A conserved serine is the signature of acyl carrier protein, serving as the attachment point for its phosphopantetheine arm. The target here is an acyl carrier protein from Gloeobacter, possibly a single domain of it, and a helical minibinder of 94 residues is modelled against the surface around that serine.

Target sequence: MAFIDNFDTDSRPAAPSPSAGPTLARLAQWLSEILDQPLVEADLHLPLIYVGIDSLMALEFKTRILKELGVDVPINLLFNLTSCVQLATLVQDALADHAVLEIQ

Starting binder: SRRLRAERERFAEEFAERLEALKEGPVADALRRMAAVIRRAGRSGELPDVAALRREDGRIRAGARDPKIAALYAKILNDDLLRLVQLREAEARQ

This is the structural model for those sequences.
């Protein structure tokens, strides 16, 4: 199980990683299901709170990400000015770090 | 972690008193049931049952045209549910 242990809003996002694309697609689909509304590309760049996430939706999203990807996203990260695109990058980075540690 | 648990219980008890003062009705019942689901999760040490919360959320939103009810619901989500999850996360890191 991987944790996003250090939420740092002043980190510079790296250029979009090719490995984040499939993760983004999965998160966007789950977010659309939780909100019960379709999302357009622009929505994925808005902070989740501006797309309409509340505490219950955030818990559901956190729980689903943990169950499906094994990454435990801190709930505060879902309420900061984090977008779905930024979240996907953080989740993919956590998956990559976990996989590297397990190989060693 | 005992100190964090005790603080969480005190907040939940204070808010439960406000919920008990609500007039009887389906929305008040759903708010009380949601608070009970959150309280049960607090005692068991697990995250709340999301399906149960979603069921009560639907009932609350369907009936919550009253701004006082909407404000109480926002407080349940922000002061009870969110804080419970934050507490569990802090305990898990220890």
């Amino acid at each position: 199980m991987a944790f996003i242990d250090n939420f740092d809003t002043d980190s510079r996002p790296a250029a979009p990683s090719p490995s984040a694309g499939p993760t983004l697609a999965r998160l966007a689909q789950w977010l659309s299901e939780i909100l019960d509304q379709p999302l357009v590309e622009a929505d994925l760049h808005l902070p989740l709170i501006y797309v309409g996430i509340d505490s219950l939706m955030a818990l559901e999203f956190k729980t689903r990400i943990l169950k499906e990807l094994g990454v435990d996203v801190p709930i505060n990260l879902l309420f900061n000015l984090t977008s779905c695109v930024q979240l996907a990058t953080l989740v993919q980075d956590a998956l990559a770090d976990h996989a590297v540690l397990e190989i060693q | 972690s005992r100190r964090l648990r005790a603080e969480r219980e005190r907040f939940a008890e204070e808010f439960a008193e406000r919920l008990e003062a609500l007039k009887e009705g389906p929305v008040a019942d759903a708010l009380r049931r949601m608070a009970a689901v959150i309280r049960r999760a607090g005692r068991s040490g697990e995250l709340p049952d999301v399906a149960a919360l979603r069921r009560e959320d639907g009932r609350i939103r369907a009936g919550a045209r009253d701004p006082k009810i909407a404000a109480l619901y926002a407080k349940i989500l922000n002061d009870d549910l969110l804080r419970l999850v934050q507490l569990r996360e802090a305990e898990a890191r220890q």

Every structure and every gain or loss in binding below is a computed prediction, untested by experiment. Mutations are always in the binder. Each mutant is built on and compared with the baseline, the best design so far, which is initially the starting binder.

## Mutant 1: position 86

Glutamine 86, in helix 4, hydrogen-bonds to target Asn76. Changing it to isoleucine is predicted to weaken binding greatly. Ile86 only grazes target Ile75, and its inability to hydrogen-bond through its side chain probably explains the loss.

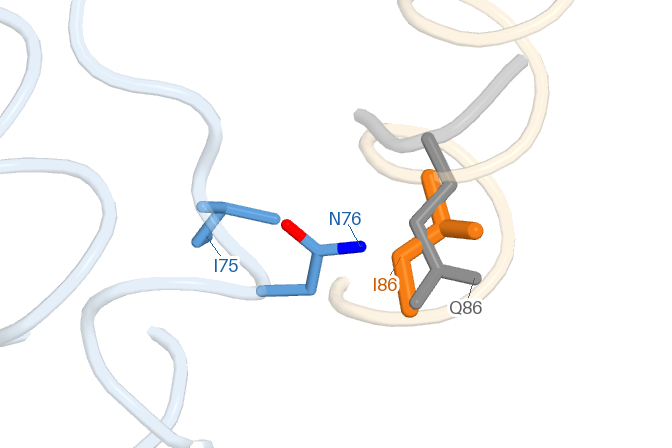
Glutamine 86 (gray) to isoleucine (orange), with target Ile75 and Asn76 (blue). Each close-up shows one of several predicted models, with close polar atoms joined by dashes; the description keeps to bonds found in a majority of the models.

## Mutant 2: positions 47, 81 and 93

The mutations are leucine 47 to phenylalanine, leucine 81 to valine and arginine 93 to lysine. Loop residue Leu47 rests on target Leu59. In helix 4, Leu81 covers target Ser55 and Leu56, while Arg93 brushes Pro74.

Expected affinity is sharply reduced. Phe47 shifts to target Lys62, and the other two lose steady contact. Valine may be too short to fill the space, though its effect is not isolated.

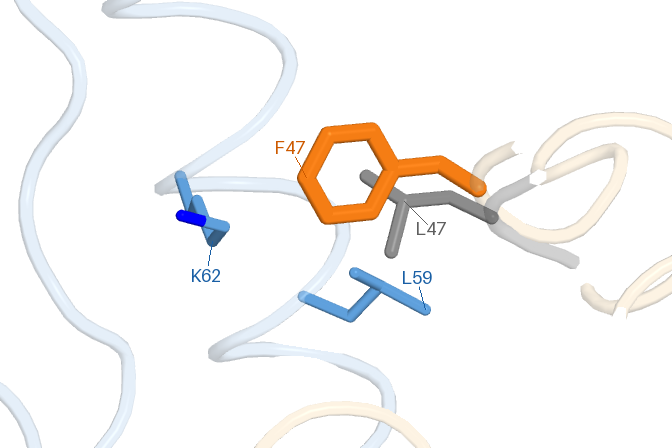
Leucine 47 to phenylalanine, with target Leu59 and Lys62.

## Mutant 3: positions 53, 82 and 85

This mutant takes leucine 53 to isoleucine, leucine 82 to glutamate and valine 85 to tyrosine. Leu53, in helix 3, touches target Leu56. From helix 4, Leu82 meets target Ile75 and Phe79, and Val85 meets Leu59, Lys62 and Ile75.

The model finds binding far less likely and gives no reliable complex. A charge and a bulky ring plausibly both fit badly on this largely nonpolar surface.

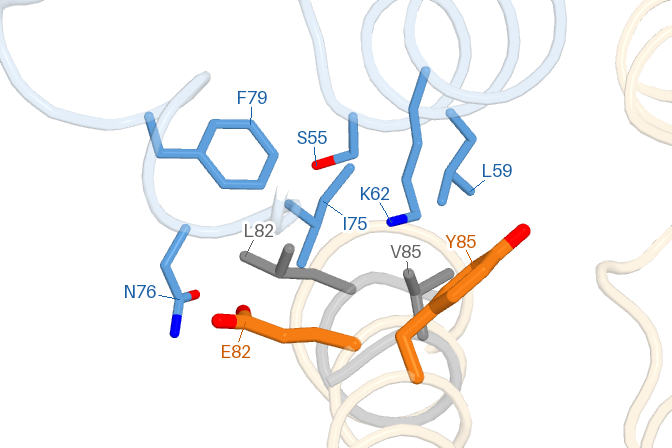
Valine 85 to tyrosine and leucine 82 to glutamate, with target Leu59, Lys62, Ile75 and Phe79.

## Mutant 4: positions 54, 78 and 93

Arginine 54 goes to leucine, and asparagine 78 and arginine 93 both go to histidine. Arg54, in helix 3, lies against target Leu56 and forms a salt bridge with Glu60. Asn78 and Arg93 skim target Ser55 and Pro74, respectively.

The combination is predicted to diminish binding. Leu54 preserves the packing but cannot pair with a charge, which may account for part of the decline.

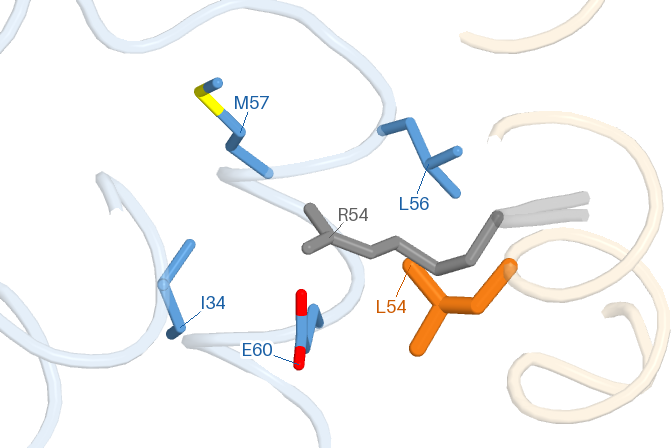
Arginine 54 to leucine, with target Leu56 and Glu60.

## Mutant 5: position 50

Valine 50, in helix 3, nestles against target Leu59 and Glu60. Mutating it to arginine is expected to reduce affinity severely. No dependable placement emerges, perhaps because a long, charged side chain cannot replace a compact nonpolar one here.

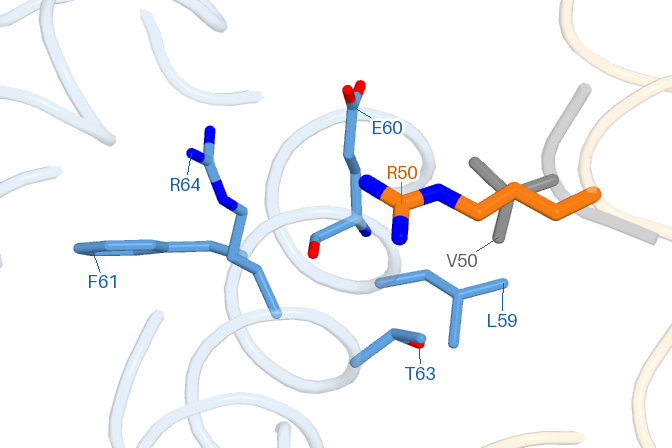
Valine 50 to arginine, overlaid on the baseline pose, with target Leu59, Glu60 and Thr63.

## Mutant 6: position 54

Arginine 54, the partner of target Glu60, changes to glutamate. By the model, this mutant is much less likely to bind. Its position on the target is uncertain, and repulsion between the two carboxylates is a likely cause.

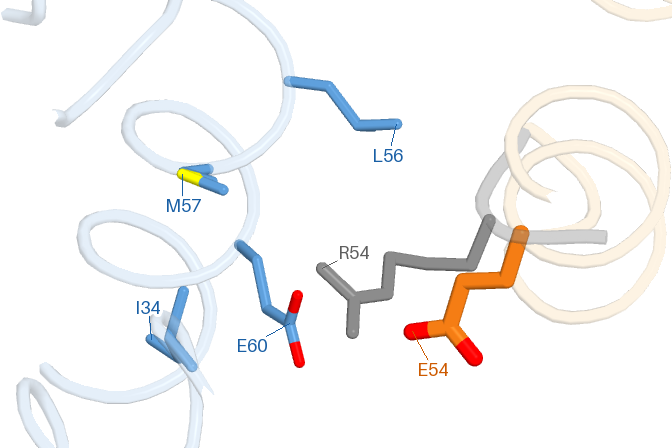
Arginine 54 to glutamate, overlaid on the baseline pose, with target Leu56 and Glu60.

## Mutant 7: positions 48, 57 and 82

Proline 48 goes to glutamate, and aspartate 57 and leucine 82 both go to methionine. Loop residue Pro48 touches target Leu59, Asp57 in helix 3 touches Leu56, and Leu82 touches Ile75 and Phe79.

Predicted binding weakens greatly. Glu48 and Met57 make no lasting contact, while Met82 trades target Ile75 for Asn76. Contacts also shift elsewhere, so lost nonpolar packing is only one candidate explanation.

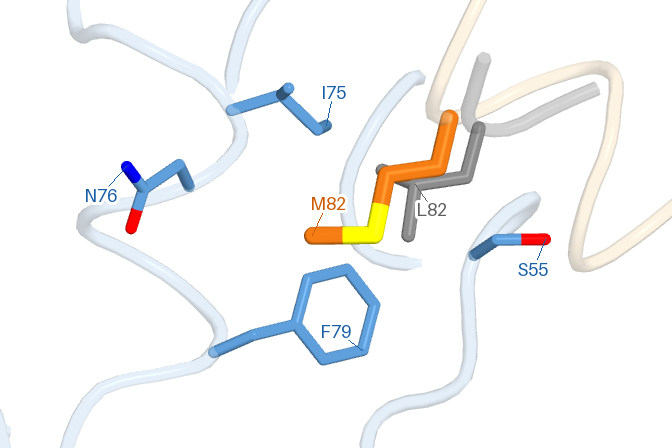
Leucine 82 to methionine, with target Ile75, Asn76 and Phe79.

## Mutant 8: position 54

Arginine 54, which spans target Leu56 and Glu60, now changes to glutamine. This is predicted to diminish binding sharply. Gln54 hydrogen-bonds to Glu60 but gives up both the salt bridge and the packing, suggesting that a neutral polar contact is not enough.

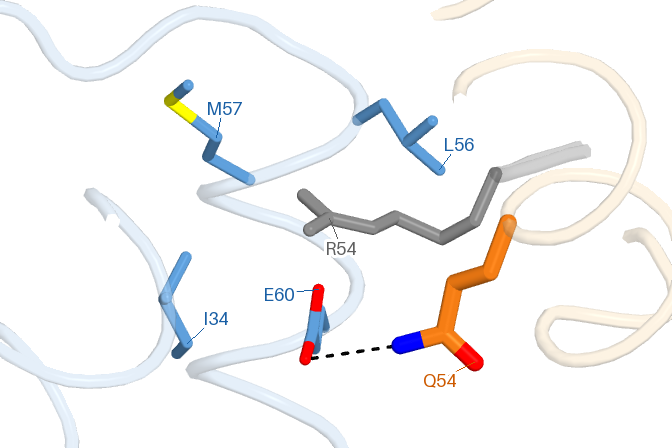
Arginine 54 to glutamine, with target Leu56 and Glu60.

## Mutant 9: position 89

Glutamate 89, in helix 4, pairs with target Lys62, lies against Pro74 and hydrogen-bonds to the Ile75 backbone. Changing it to lysine is expected to reduce affinity greatly. The binder docks differently, with Lys89 just reaching target Gly52. Lysine probably fails because it repels Lys62 and cannot accept the hydrogen bond.

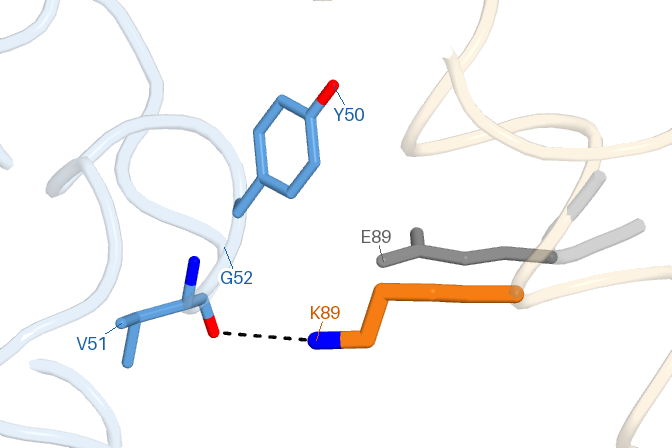
Glutamate 89 to lysine, with the old binder overlaid on the new pose near target Tyr50, Val51 and Gly52.

## Mutant 10: positions 47, 53 and 73

The mutations are leucine 47 to isoleucine, leucine 53 to tyrosine and tyrosine 73 to arginine. Leu47 contacts target Leu59, Leu53 contacts Leu56, and Tyr73 in helix 4 grazes Leu56.

Binding is far less likely, by the model. Yet Ile47 and Tyr53 keep the same partners, and Arg73 brushes target Asp54. Some packing on target Lys62 disappears, but the contacts do not clearly explain so large a drop.

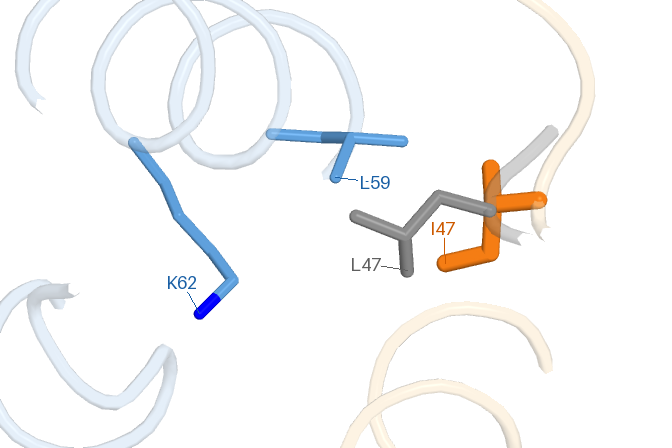
Leucine 47 to isoleucine, with target Leu59 and Lys62.

## Mutant 11: position 50

Valine 50, seated on target Leu59 and Glu60, changes to lysine. The mutation is predicted to weaken binding severely. Lys50 keeps Leu59 but exchanges Glu60 for Thr63, and binder Arg54 leaves target Leu56. As with arginine, length and charge seem ill suited to this spot.

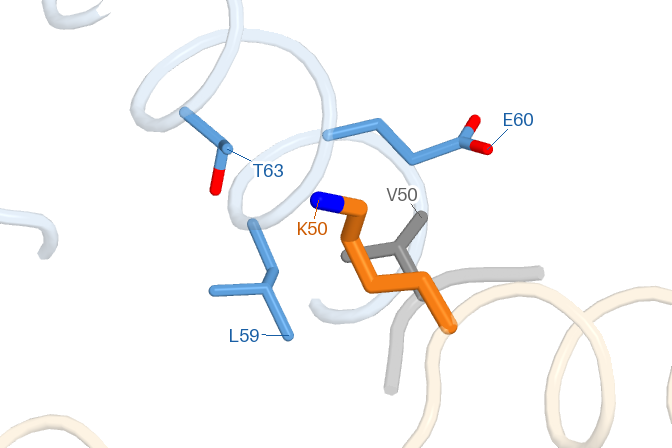
Valine 50 to lysine, with target Leu59, Glu60 and Thr63.

## Mutant 12: positions 47, 54 and 61

Here leucine 47 goes to asparagine, arginine 54 to isoleucine and arginine 61 to lysine. Leu47 touches target Leu59, while the helix 3 arginines pair with Glu60 and Asp54, respectively.

Expected affinity is reduced. Lys61 retains its salt bridge, Ile54 merely rests against Glu60, and binder positions 47 and 48 release Leu59. The latter two changes may both contribute.

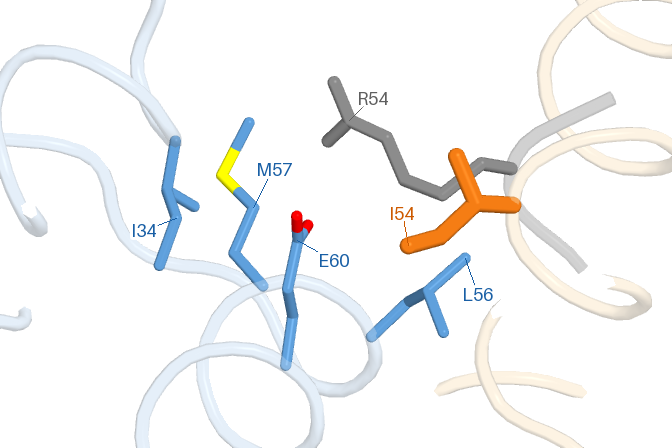
Arginine 54 to isoleucine, with target Leu56 and Glu60.

## Mutant 13: position 57

Aspartate 57 touches target Leu56 and sits near the like charge of target Asp54. Changing it to phenylalanine is predicted to boost binding, and this mutant becomes the baseline.

Phe57 itself has no stable contact. Binder Asn78 gains hydrogen bonds to target Ser55, while binder Leu77 loses its bond to that serine and Arg61 loses its salt bridge. The benefit may come from relieved repulsion or from the rearranged hydrogen bonds.

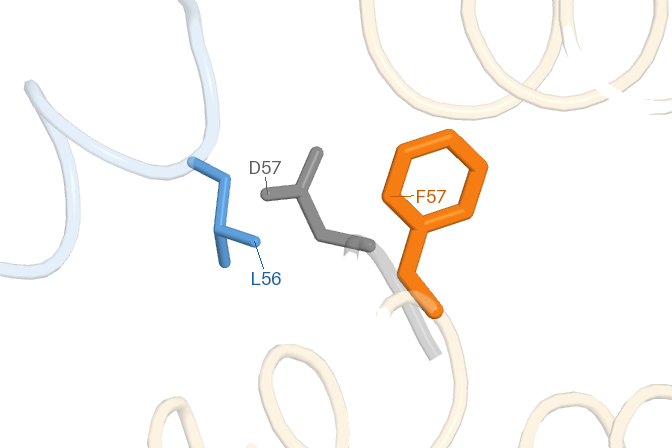
Aspartate 57 to phenylalanine, with target Leu56.

## Mutant 14: position 70

Alanine 70, in helix 4, has no regular target partner. Mutating it to glutamate is predicted to diminish binding. Glu70 has no partner either, so contacts leave this result unexplained.

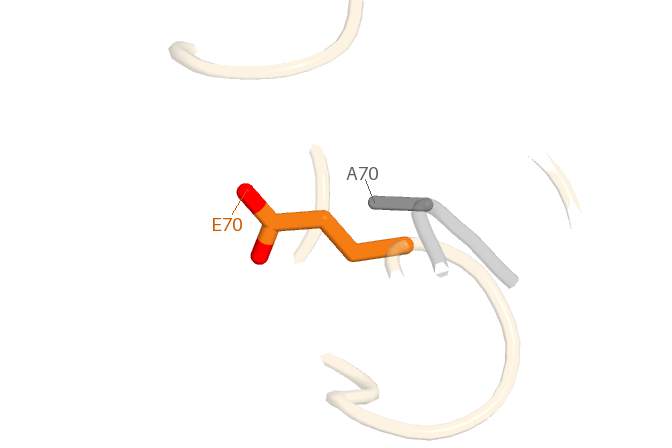
Alanine 70 to glutamate, with no target residue close enough to draw.

## Mutant 15: position 6

Alanine 6, off the interface in helix 1, changes to glutamate. Predicted binding stays about level, and the mutation is not kept. Glu6 also stays clear of the target, which probably explains the indifference.

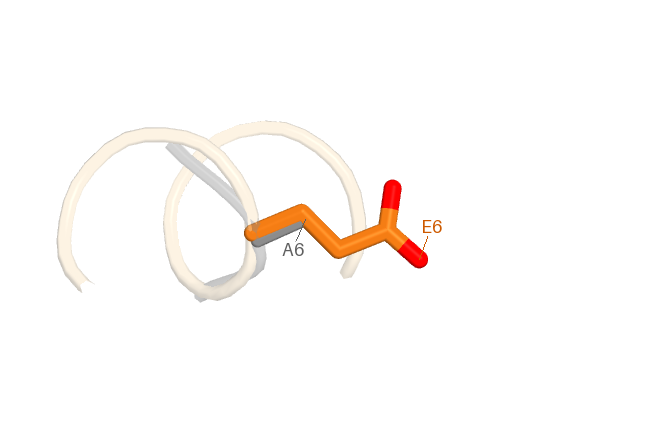
Alanine 6 to glutamate, with no target residue nearby.

## Mutant 16: position 11

Phenylalanine 11, another helix 1 residue outside the interface, changes to histidine. Expected affinity is essentially unchanged, so the baseline stands. His11 finds no target partner, and the exchange of rings appears tolerated.

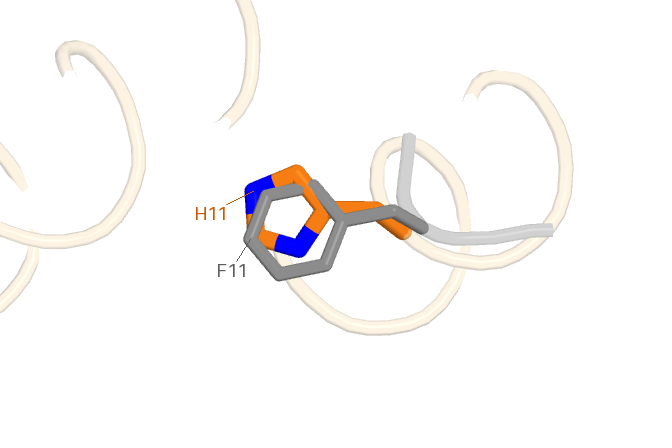
Phenylalanine 11 to histidine, with no target residue in range.

## Mutant 17: positions 6, 11 and 57

This mutant combines alanine 6 to glutamate, phenylalanine 11 to histidine and phenylalanine 57 back to aspartate. None of the outgoing residues consistently touches the target.

The set is predicted to weaken binding. Asp57 regains target Leu56, but binder Asn78 loses its backbone-mediated bonds with Ser55, and Leu81 leaves target Leu59. Since the other two mutations are neutral alone, the reversion is the likeliest cause.

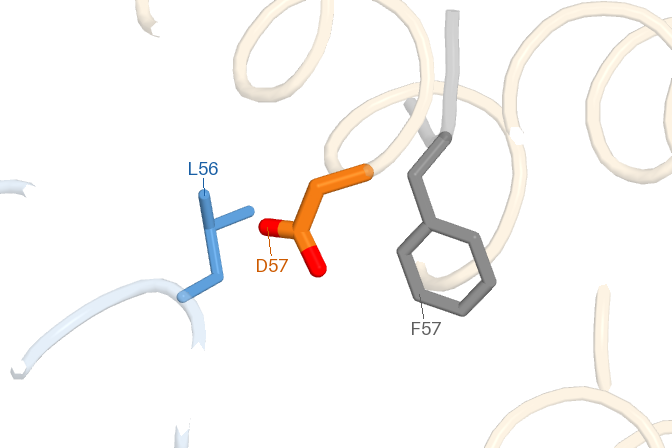
Phenylalanine 57 to aspartate, with target Leu56.

## Mutant 18: positions 50, 86 and 89

Valine 50 goes to asparagine, glutamine 86 to methionine and glutamate 89 to lysine. Their target partners include Leu59, Asn76 and Lys62, respectively.

The model rates binding much less likely and settles on no clear arrangement. All three positions are sensitive in single mutants, and Lys89 alone may suffice to disrupt the interface.

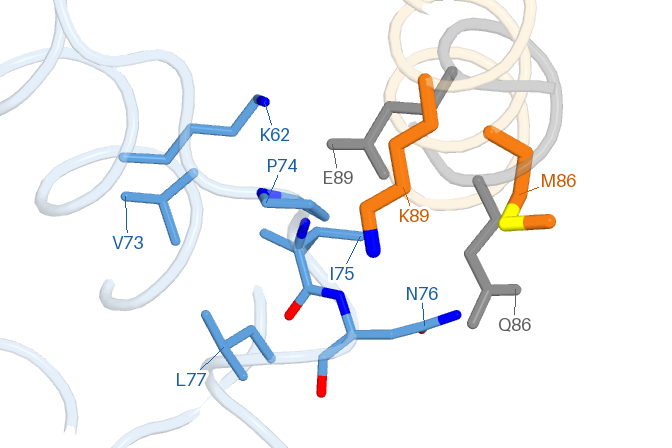
Glutamate 89 to lysine and glutamine 86 to methionine, overlaid on the baseline pose, with target Lys62, Ile75 and Asn76.

## Mutant 19: positions 6, 31 and 57

This mutant combines alanine 6 to glutamate, leucine 31 to tyrosine in helix 2, and phenylalanine 57 back to aspartate. None of the replaced residues holds a steady target contact.

The set is predicted to strengthen binding and becomes the baseline. Asp57 touches target Leu56 again, but this time binder Asn78 keeps its bonds to Ser55. Glu6 and Tyr31 stay off the interface. Tyr31 may act indirectly through the binder's fold, but it is never tested alone, and direct contacts do not explain the gain.

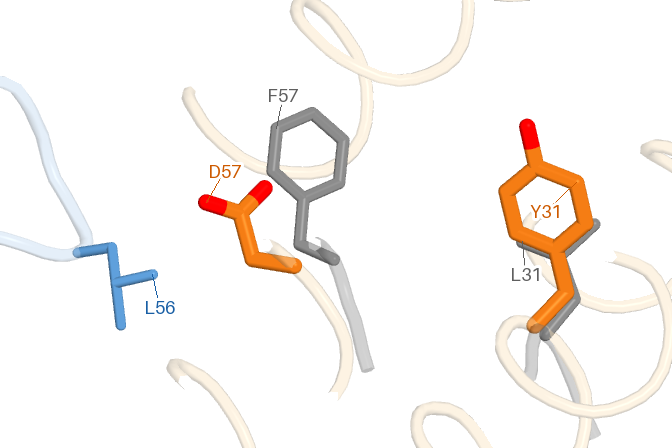
Phenylalanine 57 to aspartate and leucine 31 to tyrosine, with target Leu56.

## What the target asks of a binder

Mutant 19 is the best design overall. It is predicted to bind far better than the start, although it differs only by Glu6 and Tyr31.

Final binder: SRRLREERERFAEEFAERLEALKEGPVADAYRRMAAVIRRAGRSGELPDVAALRREDGRIRAGARDPKIAALYAKILNDDLLRLVQLREAEARQ

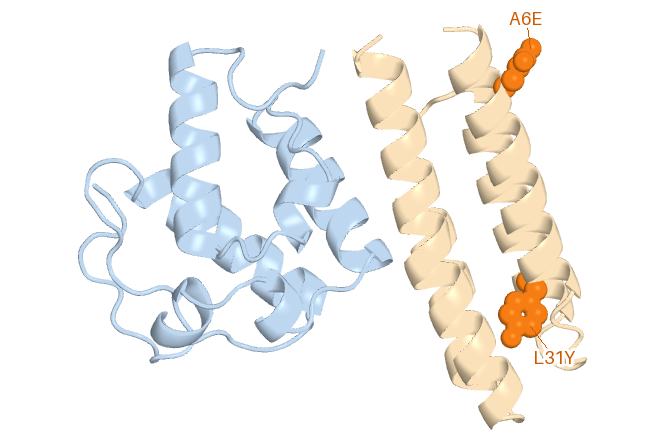
The final complex, with the target pale blue, the binder pale orange and side chains that differ from the start as orange spheres.

The predictions favor a nonpolar core, with binder Leu47, Pro48, Val50, Leu53 and Leu81 covering target Leu56 and Leu59, and binder Leu82 and Val85 covering the patch around Ile75 and Phe79. The case for a compact, uncharged side chain is clearest at position 50, since the others change only in combination.

Around this core, they favor matched polar groups: binder Arg54 for target Glu60, Glu89 for Lys62 and the Ile75 backbone, and Gln86 for Asn76. Hydrogen bonds between binder Asn78 and target Ser55 accompany both improvements, whereas position 57 accepts phenylalanine or aspartate depending on context.

The predictions argue against reversing the charge at 54 or 89, placing a long cation at 50, or removing the hydrogen-bonding group at 86. Even positions away from the interface call for care, as glutamate at 70 is also disfavored.